Scientist: The surface this nanobody covers on its target, a FabA-like domain protein from Spirochaetales, combines helices bearing aromatic side chains with a neighbouring strand and loops.

The target sequence is: MESETIRENLPQRIERDALIDLLPHKGKMFLLSRVTQHDTEAHTITSEYDITPECIFYEAASDGVPTWAGFEFMAQGISALTGITNKTLGRYPRPGFILSVSKFKAAVPYLKSGTTIVMKIKEDYRAEMTYSYNCELFASASDGEPAVSSTITVMETEDIMNLFKDE

The starting nanobody is: QWQLVESGGGLVQAGGSLRLSCTASGFTSSIVVTGWYRQTAGNEREWVAFIFDGGDTIYADSVKGRFTISRDNAKNTVYLQMNSLKPEDTAVYYCAAFASLGGFSSWGQGTPVTVSS

This is the structural model for those sequences.
């Protein structure tokens, strides 16, 4: 299977336009504003999202996004880390799927519009094509405690046809 | 792709209880979180409770301690047990399920709940 592209060293700060090439998400489902730190050897990433009323999860009554949706913001942080890793290694982007969301905790019910939320992601464990991440979402860069935390387990495969055979 | 069917709504007196059911069919293994929204006339939908595939639950402040969400995996069914119902709980209740990474939500047609004073 052909899986090679040109290897690239990516800057620590990656803005939205450059992130689009690393991820499969499009339009309103693209829930990243930027990456501010990544380490593909330690398997960590910090990403940010600027919450606006155009977010697909936005609720006008609270002027914000419900924290149950935090799993998706954190999952897209994982996708950014794997996308950067693939680019650094000269690989094409690959689809990934959430296998589970566990230990989900939310300290507040909503994340306010007009704020920038911060997702801090660190790989916990890997086996074959399965990867587990400890994920934290902070309501602002200055918060010392996460608003949402969870363990998210994903699967990534080099064989896109096998991934979708039973679709 | 999955389909969601809600049931269990009805008329109940304040202080009473109802249990709503949401049964999923189709390709349900991709679902990450399932739960409930509700909508009153003239208002936007508001989330009520969600249960993740790992079993964790989250509740809106207005229903904490009164509502319980649970799941029976053998039946592909999520339940919302609604106790100590108030007239303010009167709404059409919608089941919603979400996948990630390119998946989108699916909604049922809704089940009306009326709580009389």
């Amino acid at each position: 299977m052909e899986s090679e592209t040109i290897r690239e060293n990516l800057p620590q700060r990656i803005e939205r336009d450059a992130l689009i090439d690393l991820l499969p998400h499009k339009g309103k489902m693209f829930l990243l504003s930027r990456v501010t730190q990544h380490d593909t050897e330690a398997h960590t990433i910090t990403s940010e999202y600027d919450i606006t009323p155009e977010c697909i999860f936005y609720e006008a009554a609270s002027d914000g996004v419900p924290t149950w949706a935090g799993f998706e913001f954190m999952a897209q942080g994982i996708s950014a880390l794997t996308g950067i890793t693939n680019k650094t290694l000269g690989r094409y982007p690959r689809p990934g799927f959430i296998l589970s969301v566990s230990k989900f905790k939310a300290a507040v019910p909503y994340l306010k519009s007009g704020t920038t939320i911060v997702m801090k992601i660190k790989e916990d464990y890997r086996a074959e094509m399965t990867y587990s991440y400890n994920c934290e979402l902070f309501a602002s860069a200055s918060d010392g405690e996460p608003a949402v935390s969870s363990t998210i387990t994903v699967m990534e495969t080099e064989d896109i046809m096998n991934l979708f055979k039973d679709e | 792709q999955w389909q969601l069917v809600e049931s269990g709504g009805g008329l109940v007196q304040a202080g009473g209880s109802l249990r709503l059911s949401c049964t999923a069919s189709g390709f349900t293994s991709s679902i990450v979180v399932t739960g409930w929204y509700r909508q009153t006339a003239g208002n936007e939908r508001e989330w009520v409770a969600f249960i993740f595939d790992g079993g964790d639950t989250i509740y809106a402040d207005s229903v904490k301690g009164r509502f319980t969400i649970s799941r029976d995996n053998a039946k592909n069914t999520v339940y919302l047990q609604m106790n100590s119902l108030k007239p303010e709980d009167t709404a059409v209740y919608y089941c919603a399920a979400f996948a990630s990474l390119g998946g989108f939500s699916s909604w049922g047609q809704g089940t009306p709940v009326t709580v009389s004073s």

Numbering runs sequentially along each chain, not by an antibody scheme. How does the binder sit?

Colleague: Its V33, Y37, W47, F50, F52, I58 and F98 gather around target W68. CDR2 runs alongside target S100 to F104, and CDR3 reaches target G96 to I98. All structures and outcomes here are computed predictions, not measurements. Each design is compared with the parent sequence, meaning the best one so far.

Scientist: What does I58->W do in CDR2?

Colleague: Predicted affinity is far lower. The isoleucine rests against target W68, and with tryptophan there is no reliable model of the complex. The double ring may be too bulky for that space.

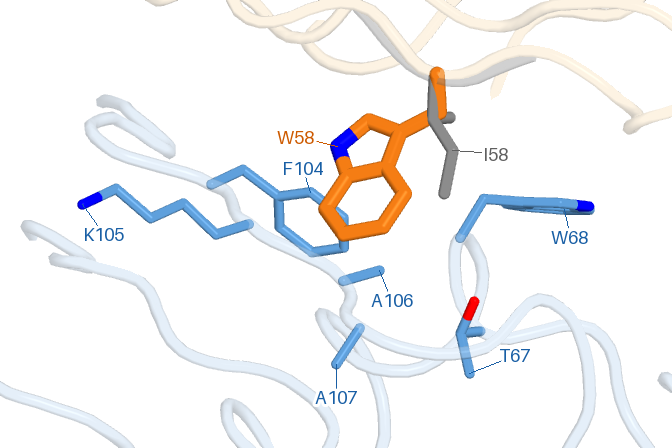
I58->W overlaid on the parent pose near target W68 and F104, with the old side chain gray, the new one orange and target residues blue. Dashes in these pictures mark polar contacts in a single prediction; the discussion ignores those that don't recur across predictions.

Scientist: And F52->W, in the same loop?

Colleague: That design ranks far lower. Binder F52 sits among target W68, F71, V101 and F104, a hydrophobic pocket. The variant cannot be placed with confidence, so overfilling is only a plausible explanation.

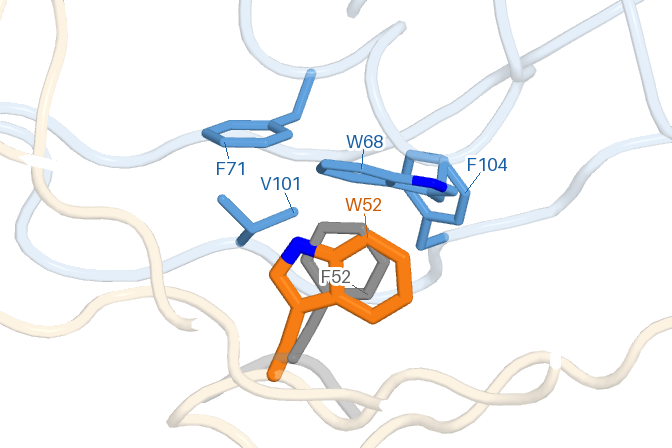
F52->W among target W68, F71, V101 and F104.

Scientist: What about a smaller side chain there, F52->I?

Colleague: It also ranks far lower, with no dependable binding geometry. Isoleucine is hydrophobic but branched, and probably cannot span the same four target residues. Together, the two substitutions suggest that the pocket suits the size and flat shape of phenylalanine.

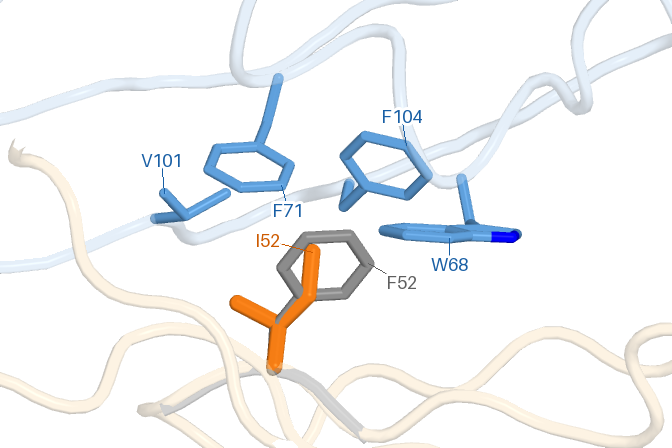
F52->I overlaid on the parent pose, with target W68, F71, V101 and F104.

Scientist: How does I58->Y fare?

Colleague: Its predicted affinity is much lower. The isoleucine's fit against target W68 again gives way to an uncertain complex, which supports the idea that this position has little room for a large ring.

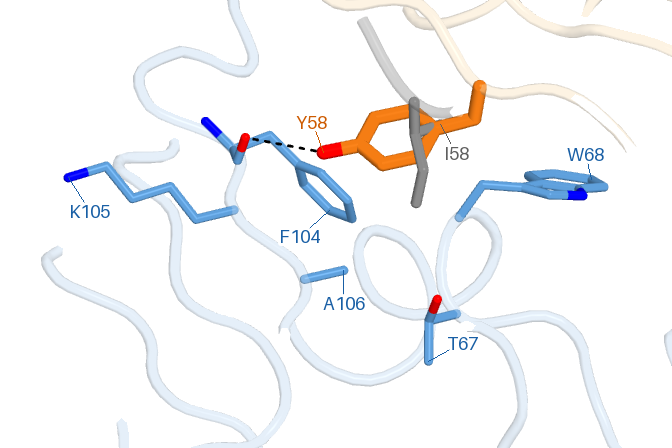
I58->Y near target T67, W68 and F104.

Scientist: What happens with D53->I, also in CDR2?

Colleague: It ranks higher and becomes the parent sequence. Both side chains touch target S100, but isoleucine cannot make the aspartate's hydrogen bond to the target V101 backbone. Binder V32 and G54 also lose their contacts with V101, and binder D56 shifts its packing from target F104 to S102. Meanwhile, framework Y37 gains contact with target E59 and a hydrogen bond to W68. These mixed changes don't clearly explain the gain, though removing a partly buried charge may help.

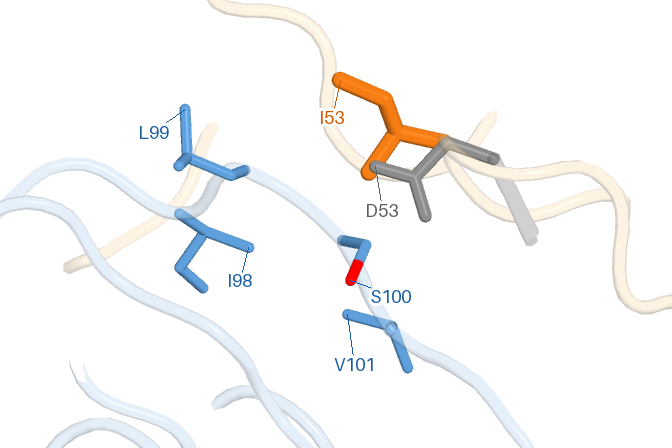
D53->I beside target I98, L99, S100 and V101.

Scientist: What about D56->W + S100->V, spanning CDR2 and CDR3?

Colleague: Predicted affinity drops far below the parent's. In the parent, binder D56 hydrogen-bonds to the backbone of target K103 and F104, while binder S100 lies against target I98. The variant has no trustworthy pose. Losing those bonds could matter, but the two mutations' effects can't be separated.

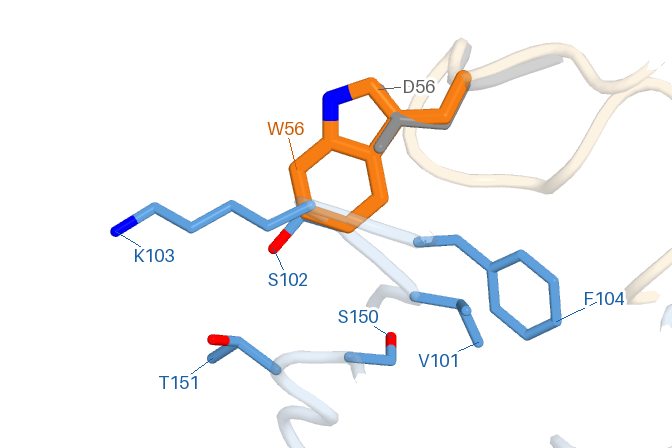
D56->W overlaid on the parent pose near target S102, K103 and F104.

Scientist: Does F98->W in CDR3 change anything?

Colleague: It ranks about the same, so the parent stays. Tryptophan keeps the phenylalanine's contacts with target F57 and W68 and adds M29, I56 and F71. However, binder L101 loses a backbone hydrogen bond to target E72, which perhaps offsets the extra packing.

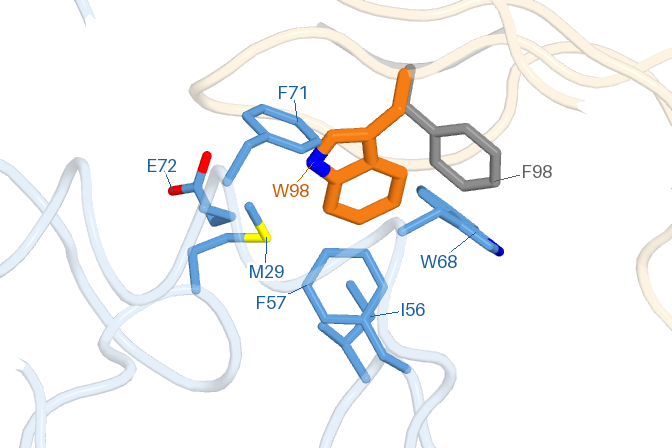
F98->W with target M29, I56, F57, W68 and F71.

Scientist: And V32->W in CDR1?

Colleague: Much lower predicted affinity. The valine nestles against target F71 and I98, whereas the tryptophan design finds no convincing placement. A compact side chain probably fits that gap better.

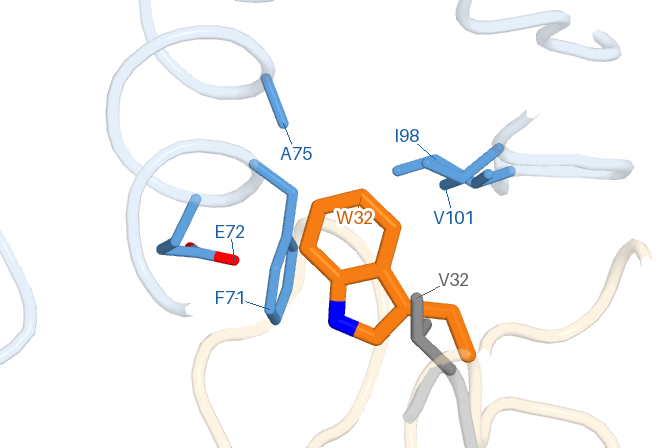
V32->W near target F71, I98 and V101.

Scientist: How about S29->P + D56->I, in CDR1 and CDR2?

Colleague: The pair ranks far lower, and its docking is uncertain. Binder S29 only grazes target F97, L163 and F164, but proline could distort the loop. Isoleucine also lacks the polar group that binder D56 offers the backbone of target K103 and F104. Either change could be responsible.

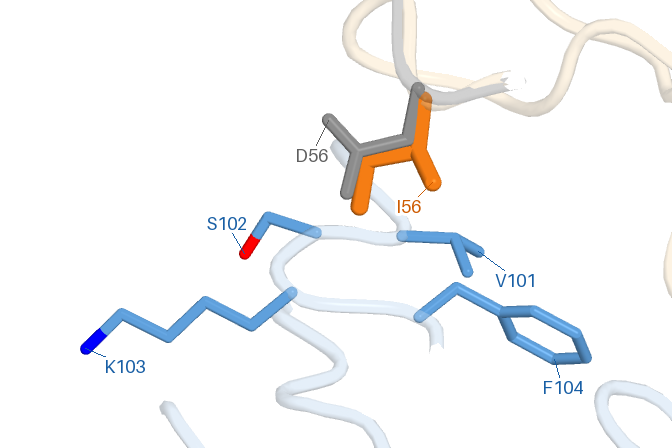
D56->I overlaid on the parent pose beside target V101 to F104.

Scientist: What does I53->T + I58->W give?

Colleague: Predicted affinity is far lower, with no reliable complex to inspect. In this parent, binder I53 touches target S100 and binder I58 touches target F104. Since I58->W is already costly alone, this says little about threonine.

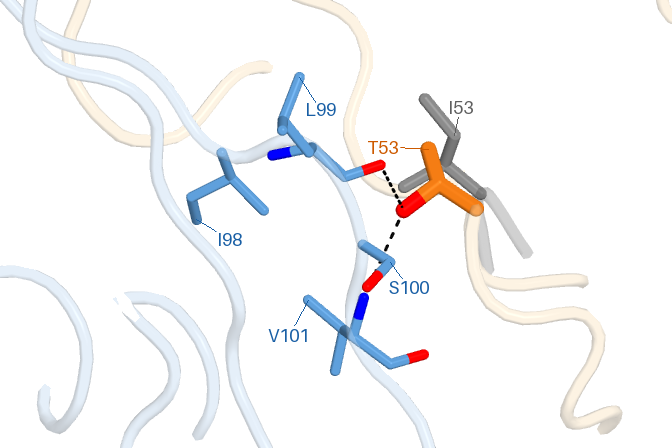
I53->T next to target I98 to V101.

Scientist: And I53->Y by itself?

Colleague: It ranks far below the parent. The isoleucine's packing against target S100 disappears, and tyrosine merely brushes target L99. The ring seems too large to settle against the strand.

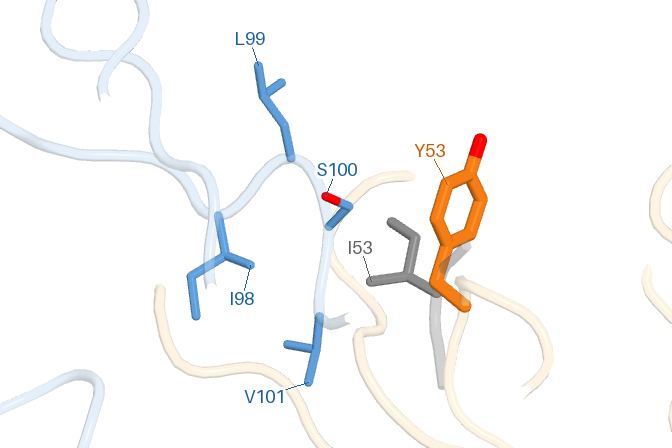
I53->Y alongside target L99, S100 and V101.

Scientist: What about I53->N + D56->S?

Colleague: Predicted affinity is higher, and both mutations carry forward. Binder N53 still touches target S100 and adds hydrogen bonds to the backbone of L99 and V101. Binder S56 keeps the bonds to the target K103 and F104 backbone, and leans on F104 instead of S102. Binder G54 regains its backbone bond to target V101, and binder V32 touches that residue again. Small, neutral polar groups plausibly satisfy an exposed backbone without the cost of burying charge, though neither mutation can take the credit alone.

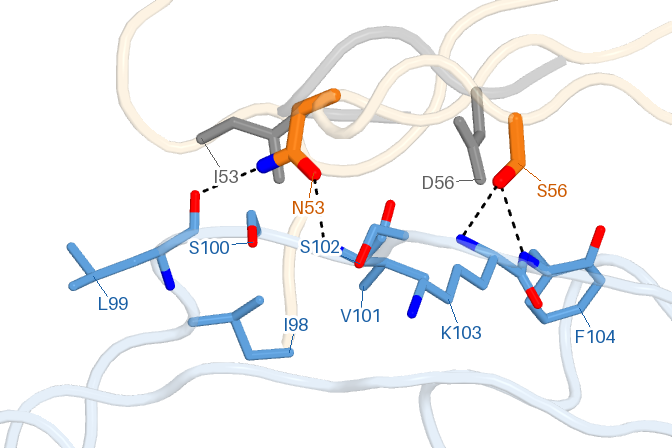
I53->N + D56->S along target I98 to F104.

Scientist: How does S100->G in CDR3 compare?

Colleague: It ranks higher, making it the new parent sequence. The serine hydrogen-bonds to target E72 and touches I98, while glycine hardly contacts either. Binder F52 also loses contact with target W68, and binder I58 with target F104. But the neighbouring binder L101 gains packing against target A75, Q76 and F97. Glycine's flexibility may let the loop seat that leucine more fully.

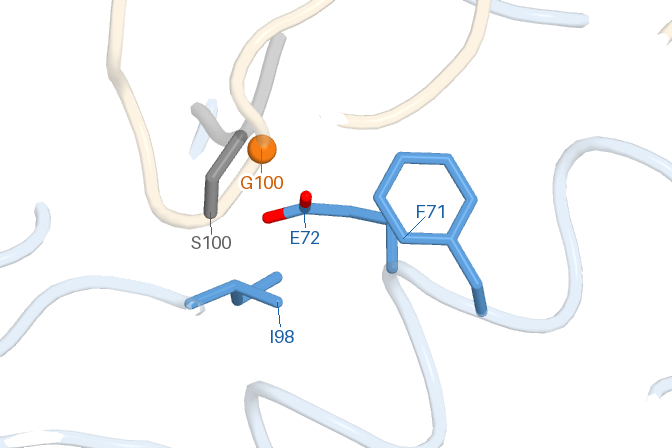
S100->G near target F71, E72 and I98.

Scientist: What does I58->V do?

Colleague: Predicted affinity is essentially unchanged, and isoleucine stays. Valine keeps the contact with target W68 and also touches F104. Unlike the aromatic replacements, it is compact and branched like the original, which probably explains the tolerance.

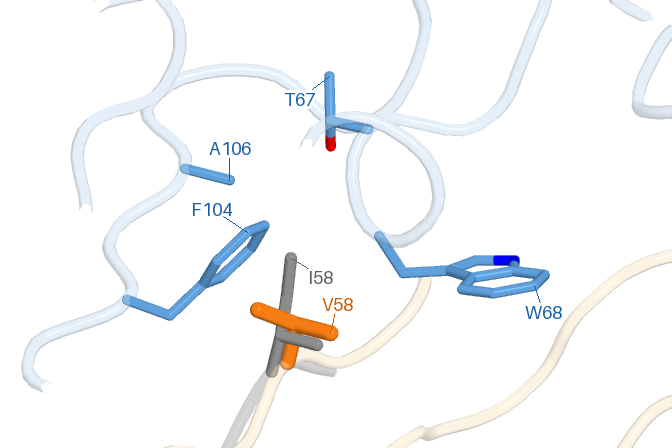
I58->V with target T67, W68, F104 and A106.

Scientist: And S30->D in CDR1?

Colleague: It ranks about level with the parent and isn't kept. Neither side chain makes a lasting contact with the target. Elsewhere, binder F52 regains target W68, while binder F27, S29 and L101 lose contacts with target F164, E167 and F97, respectively, with little net effect.

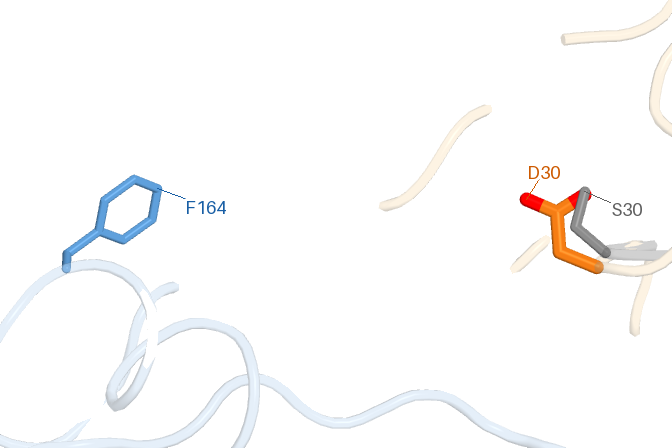
S30->D with target F164.

Scientist: What about A99->V + L101->K in CDR3?

Colleague: Predicted affinity is lower, so the parent stands. Binder A99 only skims target I98, and valine makes no stable contact. Binder L101 lies against target H25, A75, Q76, F97 and I98, with a backbone hydrogen bond to E72. Lysine trades all that for a hydrogen bond to the target G96 backbone. Binder F52 and I58 regain target W68 and F104, respectively, but apparently don't compensate. The lost leucine packing is the likelier cause, although the pair doesn't isolate it.

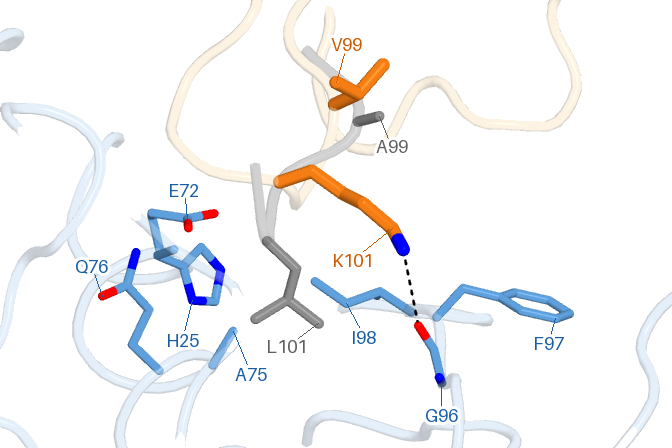
A99->V + L101->K among target H25, E72, A75, Q76 and G96 to I98.

Scientist: Which design ranks highest overall?

Colleague: The one carrying D53->N + D56->S + S100->G relative to the start, and its predicted affinity is far higher than the starting nanobody's.

Its sequence is: QWQLVESGGGLVQAGGSLRLSCTASGFTSSIVVTGWYRQTAGNEREWVAFIFNGGSTIYADSVKGRFTISRDNAKNTVYLQMNSLKPEDTAVYYCAAFAGLGGFSSWGQGTPVTVSS

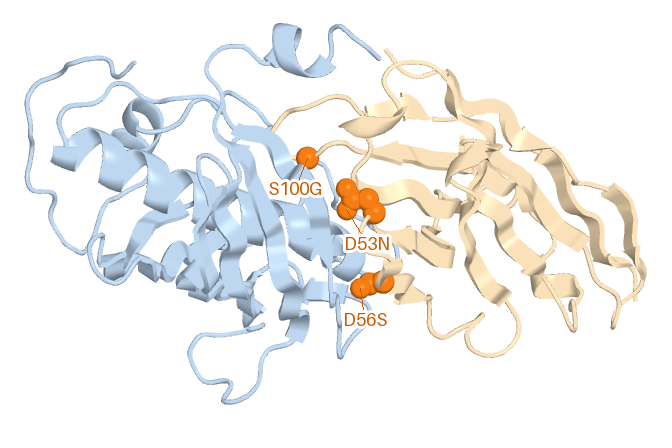
The whole final complex, with the target pale blue, the binder pale orange and side chains that differ from the start as orange spheres.

Scientist: So what does this target want from a binder?

Colleague: The predictions favor a closely fitted hydrophobic surface around target W68 and F71, supplied by binder V32, V33, Y37, W47, F50, F52, I58 and F98. Within it, they prefer phenylalanine at 52, valine at 32 and isoleucine or valine at 58, while 98 accepts phenylalanine or tryptophan.

Along the backbone of target L99 to F104, they favor small, neutral hydrogen-bonding partners, with binder N53 and S56 together flanking G54. In CDR3, they favor glycine at 100 beside a leucine at 101 that reaches target A75, Q76 and F97.

They argue against tryptophan at binder 32, tryptophan or isoleucine at 52, and large rings at 53 or 58. Hydrophobic replacements at 56 and lysine at 101 also look unfavorable, though that evidence comes only from paired mutations.